Exposed strand edges pose a double chemical problem: their backbone groups need hydrogen-bond partners, while the nonpolar side chains beside them need cover from water. The target, a PrcB family protease complex subunit from Thermaceae (possibly a single domain of it), presented such a site.

Target sequence: PRRKPGPNPPAFLTWPPAPSVDFRTRSVAAFFWGLKPTGGYGLEVVGITYAGGTARVILNLQSPRPGAIVTQALTSPYVILELERVSRVVFTEPSGRVLAEARE

Starting minibinder, 83 residues: QPVKIRKGPGTEKETEEMMVNLLMLALDAPKAKTEGFSKKERKIFKEALAEAKKFREEGKISPKLEKLLKEMQKVPGPFFFLN

The predicted pose of the binder on its target:
Amino acid sequence: PRRKPGPNPPAFLTWPPAPSVDFRTRSVAAFFWGLKPTGGYGLEVVGITYAGGTARVILNLQSPRPGAIVTQALTSPYVILELERVSRVVFTEPSGRVLAEARE
Amino acid sequence: QPVKIRKGPGTEKETEEMMVNLLMLALDAPKAKTEGFSKKERKIFKEALAEAKKFREEGKISPKLEKLLKEMQKVPGPFFFLN
Repeated sequence: PRRKPGPNPPAFLTWPPAPSVDFRTRSVAAFFWGLKPTGGYGLEVVGITYAGGTARVILNLQSPRPGAIVTQALTSPYVILELERVSRVVFTEPSGRVLAEARE
Repeated sequence: QPVKIRKGPGTEKETEEMMVNLLMLALDAPKAKTEGFSKKERKIFKEALAEAKKFREEGKISPKLEKLLKEMQKVPGPFFFLN
């Protein structure tokens, strides 16, 4: 039996074969925060709401504290979601600030 | 169906693997939208899709695709919507 994964779960998308997605009923959205000079940055999905054909994905953006000991390697924090099929996706911070959005 | 979520710190190799997987999904999606890319970066994405199609057929990441993936990793804040 498998143990519960740690704070960085394994990717569900691996090659090959890629996981199958039925786009008749599902949508995929991915947000990459951008290249970071070190480790210690992260994204947390704190909520997902569906309304009027829109999925709102609420993200906490986590930066290392001043003085934190971090790996000295380039990273690109990301989240990939397989959602109910929607016509619009919006990534926001809890404040409501829009990070990114797109329509079909 | 519940939402499926994957996230990570995005080490260089992890980011490359995730980009290839997203390209493979984009080839199968009826619509694929990218946001956060400049005009130049959108051209890189289109070229990467074409190379990903060859990769699916041949089973090897070409040198061209490998270069394109490294260029895509440098793009600040790309966003994908596949529908």

All structures and binding outcomes were computed, with no affinity measurements behind them. The binder paired its first strand with target Y78–E82 and its second with target V28–F32, while its first helix covered neighboring side chains. Each candidate carried two replacements in the parent, the best binder up to that point, so neither was tested alone.

K7Q changed a first-strand lysine resting on target V79, and E12D shortened a helix residue grazing target L74. The pair was predicted to strengthen binding and became the parent. Both contacts persisted, leaving the gain unexplained locally. The pose shifted, however, and the second strand slipped by one residue: binder F79 now paired with target A30, and binder F80 occupied the patch around target V89 and A102.

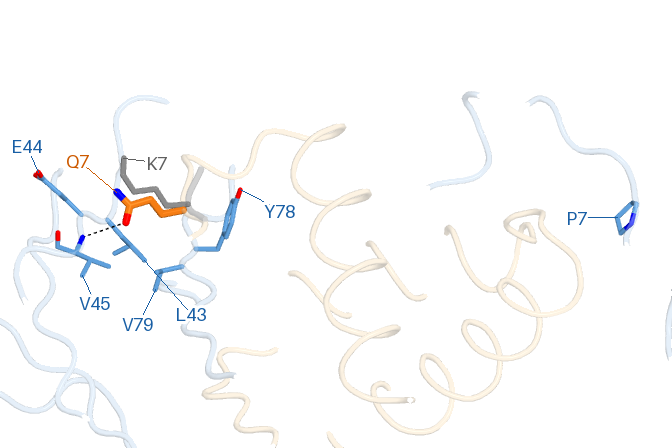
K7Q is shown near target E44, V45 and V79, with the old side chain gray, the new one orange and target residues blue. Only one of the repeated predictions is pictured each time, with dashes for its possible hydrogen bonds; only those that persist from model to model count as bonds in the text.

M19L altered a helix contact with target F32, and A29S a loop contact with target F23. These replacements rendered the modelled binder less potent, and the parent stood. Both new residues kept those partners in a shifted pose; branched leucine or polar serine may have suited the aromatic surfaces less well.

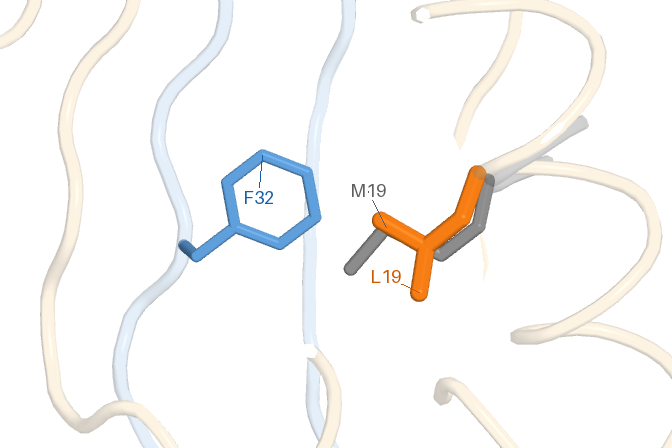
M19L is shown beside target F32.

P2Q replaced a loop proline whose backbone bonded to target R26, and Q7T changed the strand residue over target V79. Predicted binding moved downward. Both interactions survived, offering no clear explanation, although binder M18 lost contact with target F32.

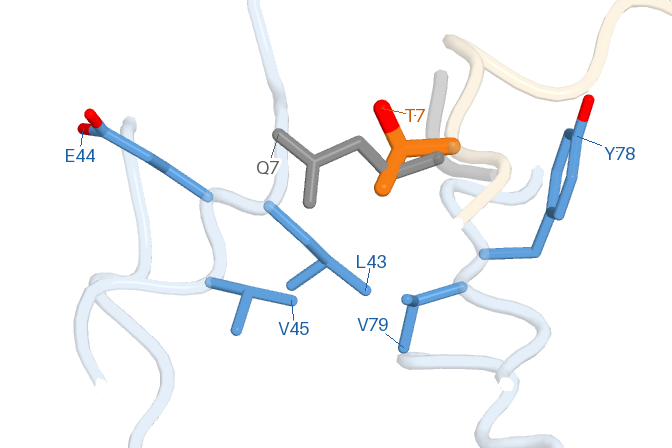
Q7T is shown near target E44, V45 and V79.

R6A trimmed a strand residue paired with target I80, while N83D changed the terminal residue, which touched target F23 and bonded through its backbone to target R85. Binding was expected to remain about the same, and the parent was retained. These contacts held and A6 also leaned on target I80, consistent with backbone bonds needing no particular side chain.

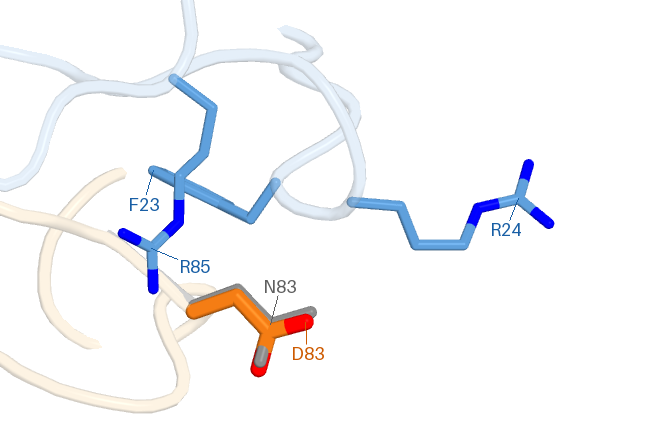
N83D is shown with target F23, R24 and R85.

F55Y modified a second-helix ring that skimmed target W15, and K60E reversed a loop charge with no lasting target partner. The candidate was computed to be neither more nor less potent and was set aside. Both positions stayed peripheral, which probably explained the tolerance.

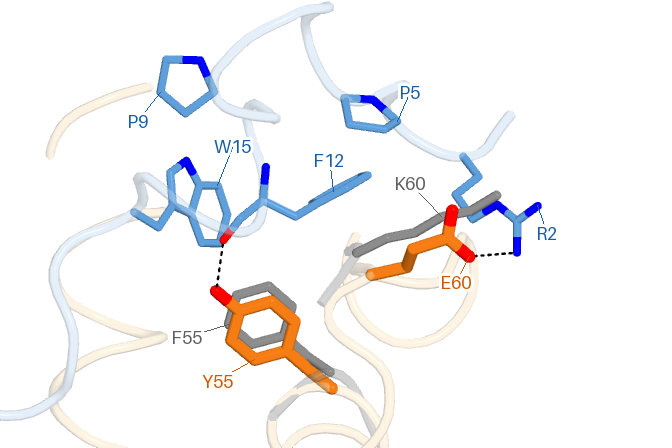
F55Y and K60E are shown with target P9, F12 and W15.

Q73R changed a third-helix residue brushing target S76, and F79R removed a strand ring lying against target A30 and F32. Together they pushed predicted binding downward. R73 reached target L35 and the L74 backbone, but R79 lay against target A100 in a shifted pose. A long, charged side chain plausibly fitted this nonpolar area poorly.

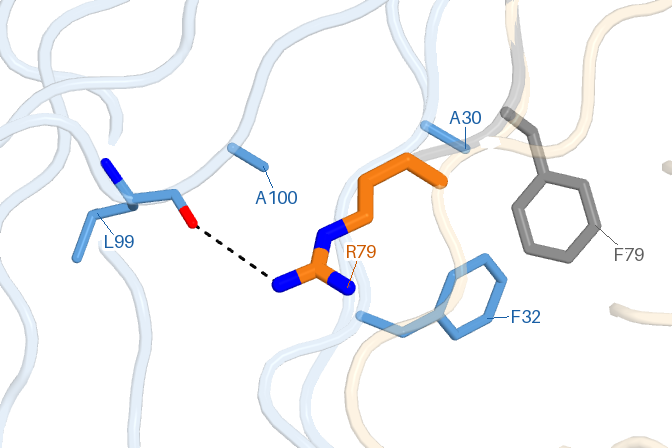
F79R is shown with target A30, F32 and A100.

F79R, again removing the ring from target A30 and F32, was next combined with G8I, at a strand glycine paired with target Y78. This combination was predicted to weaken binding greatly. R79 met target F31 and A100, while I8 lost its backbone pairing, as did binder K4 with target E82. The larger loss suggested that bulk at position 8 disrupted the first strand.

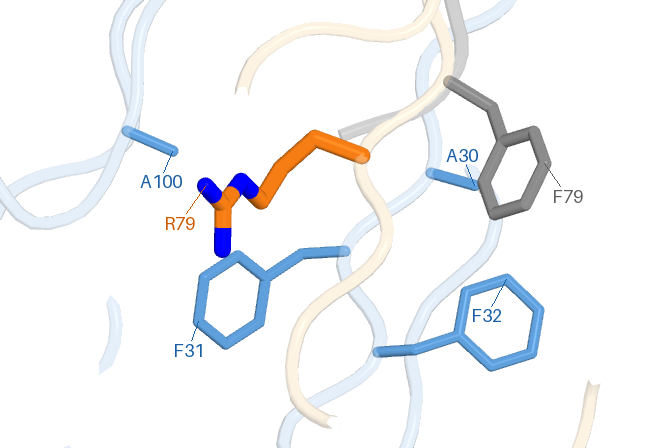
F79R is shown with target F31, F32 and A100.

I5F enlarged a first-strand residue seated on target V45 and L81, and L82K placed a charge at a second-strand position touching target E104. The modelled binder became far less potent. K82 formed a salt bridge with target E104, but F5 retained only target L81. The ion pair apparently could not offset poorer nonpolar fit at one or both positions.

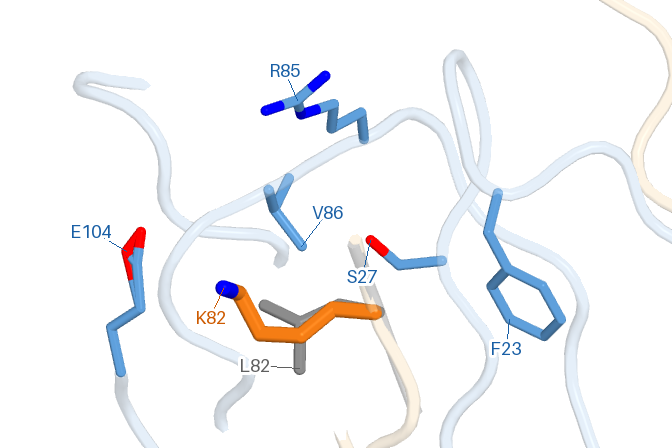
L82K is shown near target F23, R85 and E104.

E14V replaced a helix glutamate hydrogen-bonded to target Y78, and A29F enlarged the loop contact with target F23. Computed binding fell sharply. V14 still touched the tyrosine but could not bond to it, and F29 stayed on target F23 while binder L25 left target V21. The missing bond, crowding by the ring, or both may have been responsible.

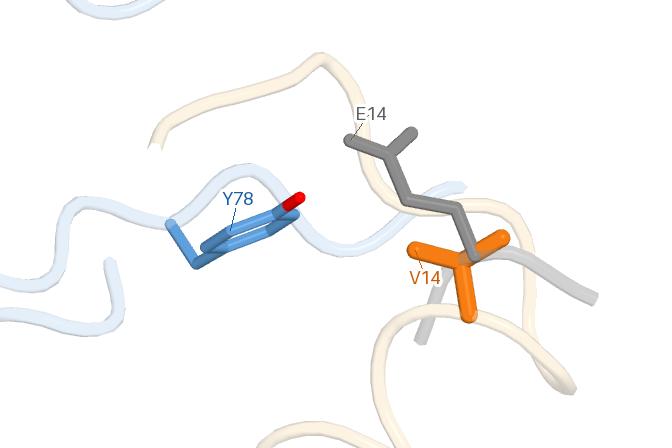
E14V is shown beside target Y78.

A29W put a larger ring at the same contact with target F23, while F80L changed the strand residue nestled among target V86–V89, A102 and R103. The prediction was much weaker binding. W29 kept its partner, but binder P30 lost it, and L80 reached only target A29 and A102. An underfilled patch and a crowded loop were both plausible causes.

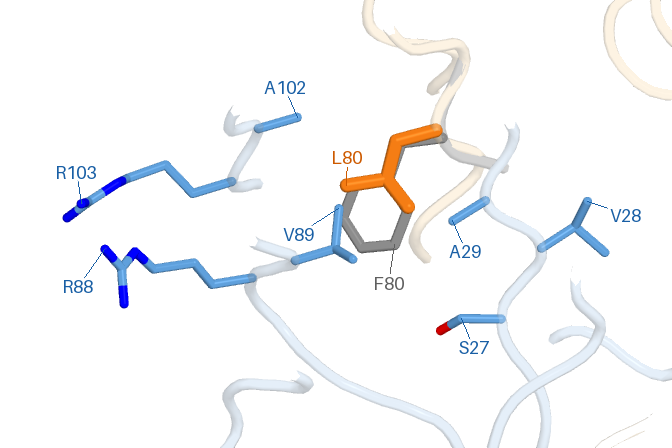
F80L is shown with target A29, V89 and A102.

K33N shortened a loop residue lying along target R103 and E104, and F81L changed a strand residue contacting target F23 and V28. The pair rendered the binder less potent in the prediction. N33 kept its neighbors, whereas L81 moved to target R88, V89, A102 and R103. Leucine probably filled this patch less well than phenylalanine had.

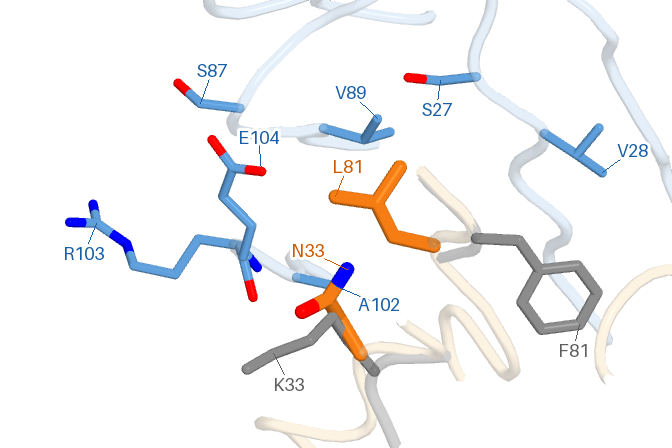
F81L and K33N are shown with target V28, V89, R103 and E104.

D28N neutralized a helix residue at the fringe of target F23, and F80W enlarged the ring in the patch around target V89. Expected binding moved downward. In a shifted pose, N28 remained marginal, while W80 paired with target A30 and lay against target F32. Tryptophan may have been too large for the patch, although relocation alone did not explain the loss.

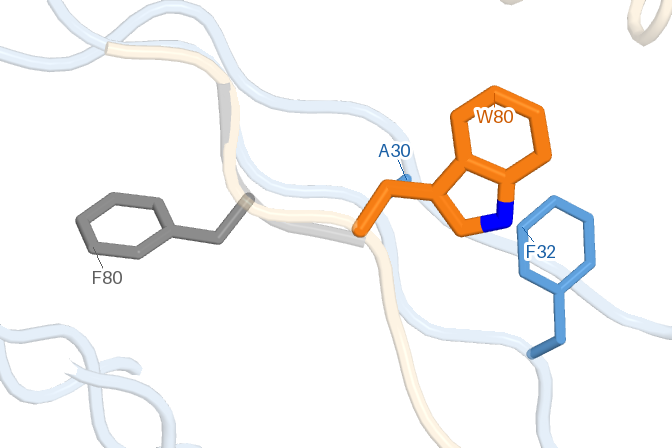
F80W is shown with target A30 and F32, the old binder laid onto the new pose.

P2N changed the loop residue bonded through its backbone to target R26, and A29L enlarged the alanine on target F23. Predicted binding was essentially unchanged, so the parent remained. Both contacts survived a shift in pose. Position 29 thus seemed able to accommodate a moderately larger aliphatic group.

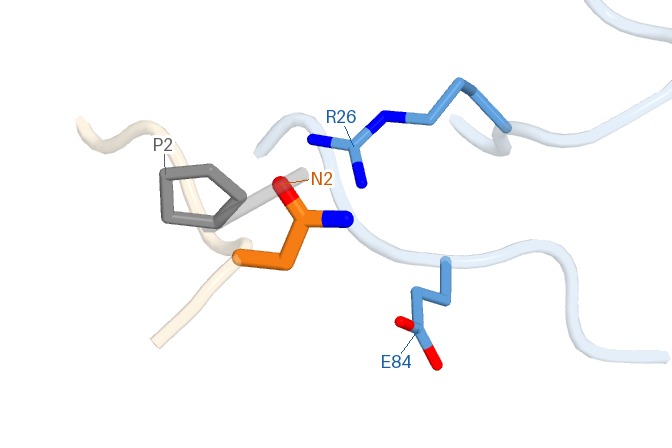
P2N is shown near target R26 and E84.

P9K and P76L replaced two loop prolines, the former backbone-paired with target S76 and the latter just reaching target F32. They left the modelled binder far less potent. K9 kept the backbone bond, but the pose moved, L76 had no steady partner, and binder M19 left target F32. Lost rigidity in either loop may have contributed.

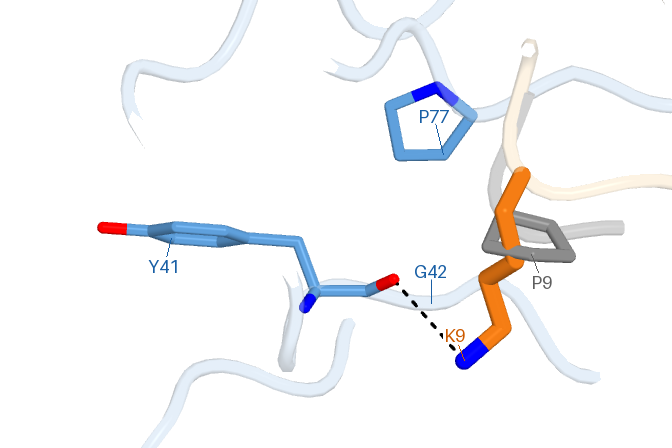
P9K is shown near target Y41, G42 and P77.

K4N removed a strand lysine paired with and resting against target E82, and N83H changed the terminal contact with target F23 and R85. The replacements pushed computed binding downward. N4 kept the pairing and added a hydrogen bond to target E82, while H83 lost the bond to target R85. That loss, or removal of a positive charge beside the glutamate, could have accounted for the decline.

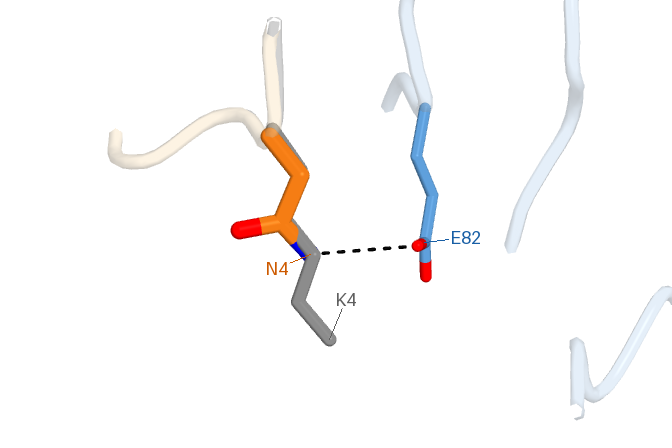
K4N is shown beside target E82.

E35S shortened a loop residue touching target A102, and P78F replaced a second-strand proline lying on target A100 and E101. This candidate was predicted to bind more strongly and became the parent. S35 only grazed target E101, while F78 paired its backbone with target F32. The strand returned to its starting register, and binder T15 gained target F32 and S76. Unlike proline, phenylalanine has a backbone NH, which may have favored regular strand pairing.

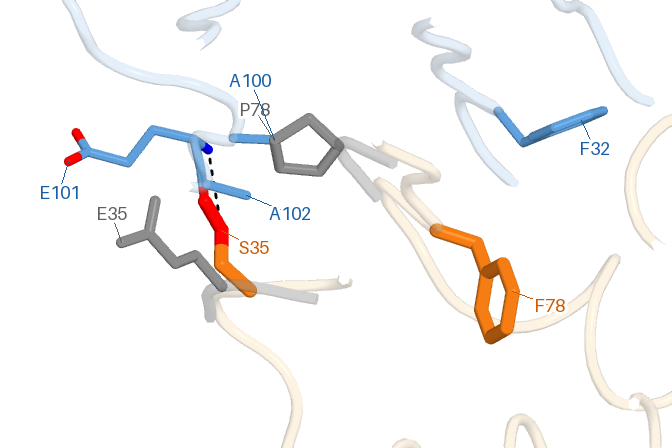
P78F and E35S are shown with target F32, E101 and A102, the old binder laid onto the new pose.

K33S shortened a loop lysine now only loosely near target A102–E104, and F79H changed a ring now contacting target V89, F91 and A100–A102. The pair rendered the modelled binder more potent and was carried forward. Of the ring's contacts, H79 kept only target A100, but binder S33 and S35 both bonded to the backbone of target R103. These polar bonds may have outweighed the reduced nonpolar contact.

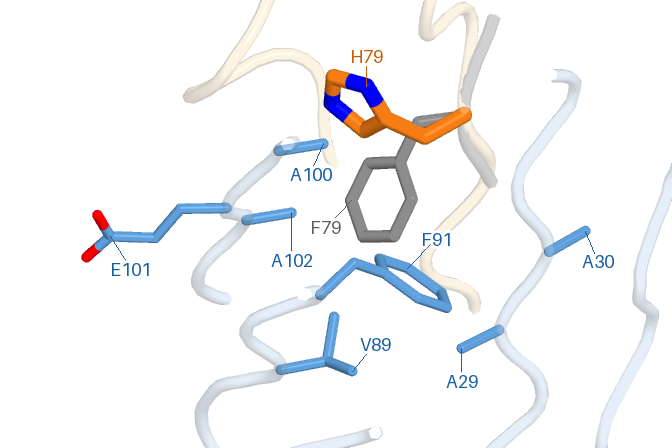
F79H is shown with target V89, F91 and A100.

P9N replaced the loop proline paired with target S76, and N83T changed a terminal residue hydrogen-bonded to target S27, V86 and E104. Predicted binding hardly moved, and the parent was kept. N9 bonded instead to the backbone of target Y41, while T83 preserved the bonds to target S27 and V86. Proline at position 9 therefore appeared dispensable, at least in this parent.

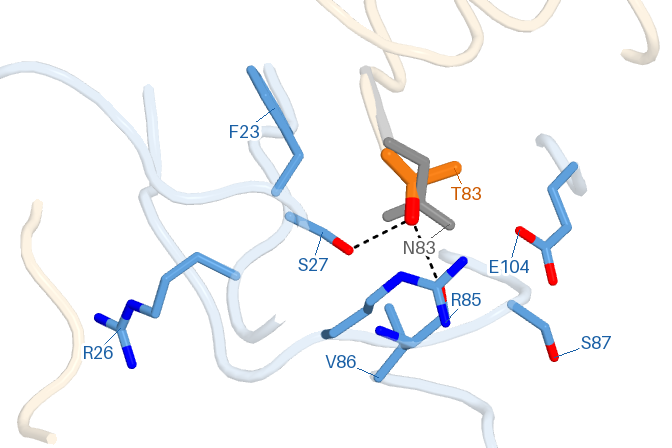
N83T is shown with target S27, V86 and E104.

The best design combined K7Q, E12D, K33S, E35S, P78F and F79H. It was predicted to bind far better than the start, with a confidently modelled interface.

Final sequence: QPVKIRQGPGTDKETEEMMVNLLMLALDAPKASTSGFSKKERKIFKEALAEAKKFREEGKISPKLEKLLKEMQKVPGFHFFLN

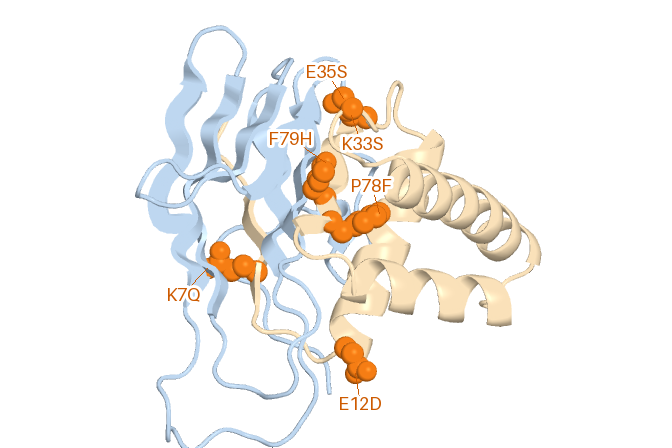
The final complex is shown with the target pale blue, the binder pale orange and side chains differing from the start as orange spheres.

Overall, the predictions favored a binder that satisfied both strand edges. Binder positions 4, 6 and 8 paired with target E82, I80 and Y78, and positions 78, 80 and 82 with target F32, A30 and V28. Nonpolar side chains covered the adjoining surface: binder I5 on target V45 and L81, binder M18, M19, L22 and L25 across target I80, F32 and V28, and binder F81 in the patch around target V89 and A102. The preferred rim was polar, with binder E14 bonded to target Y78, serines at 33 and 35 bonded to the target R103 backbone, and a small hydrogen-bonding residue at 83.

Because replacements came in pairs, the features to avoid were less certain. The predictions disfavored candidates with bulk at binder position 8, aromatic rings at 5 or 29, valine at 14, arginine at 79, lysine at 82, or loss of both loop prolines at 9 and 76. They favored keeping phenylalanine at both 80 and 81, where it could fill the patch around target V89 in either strand register.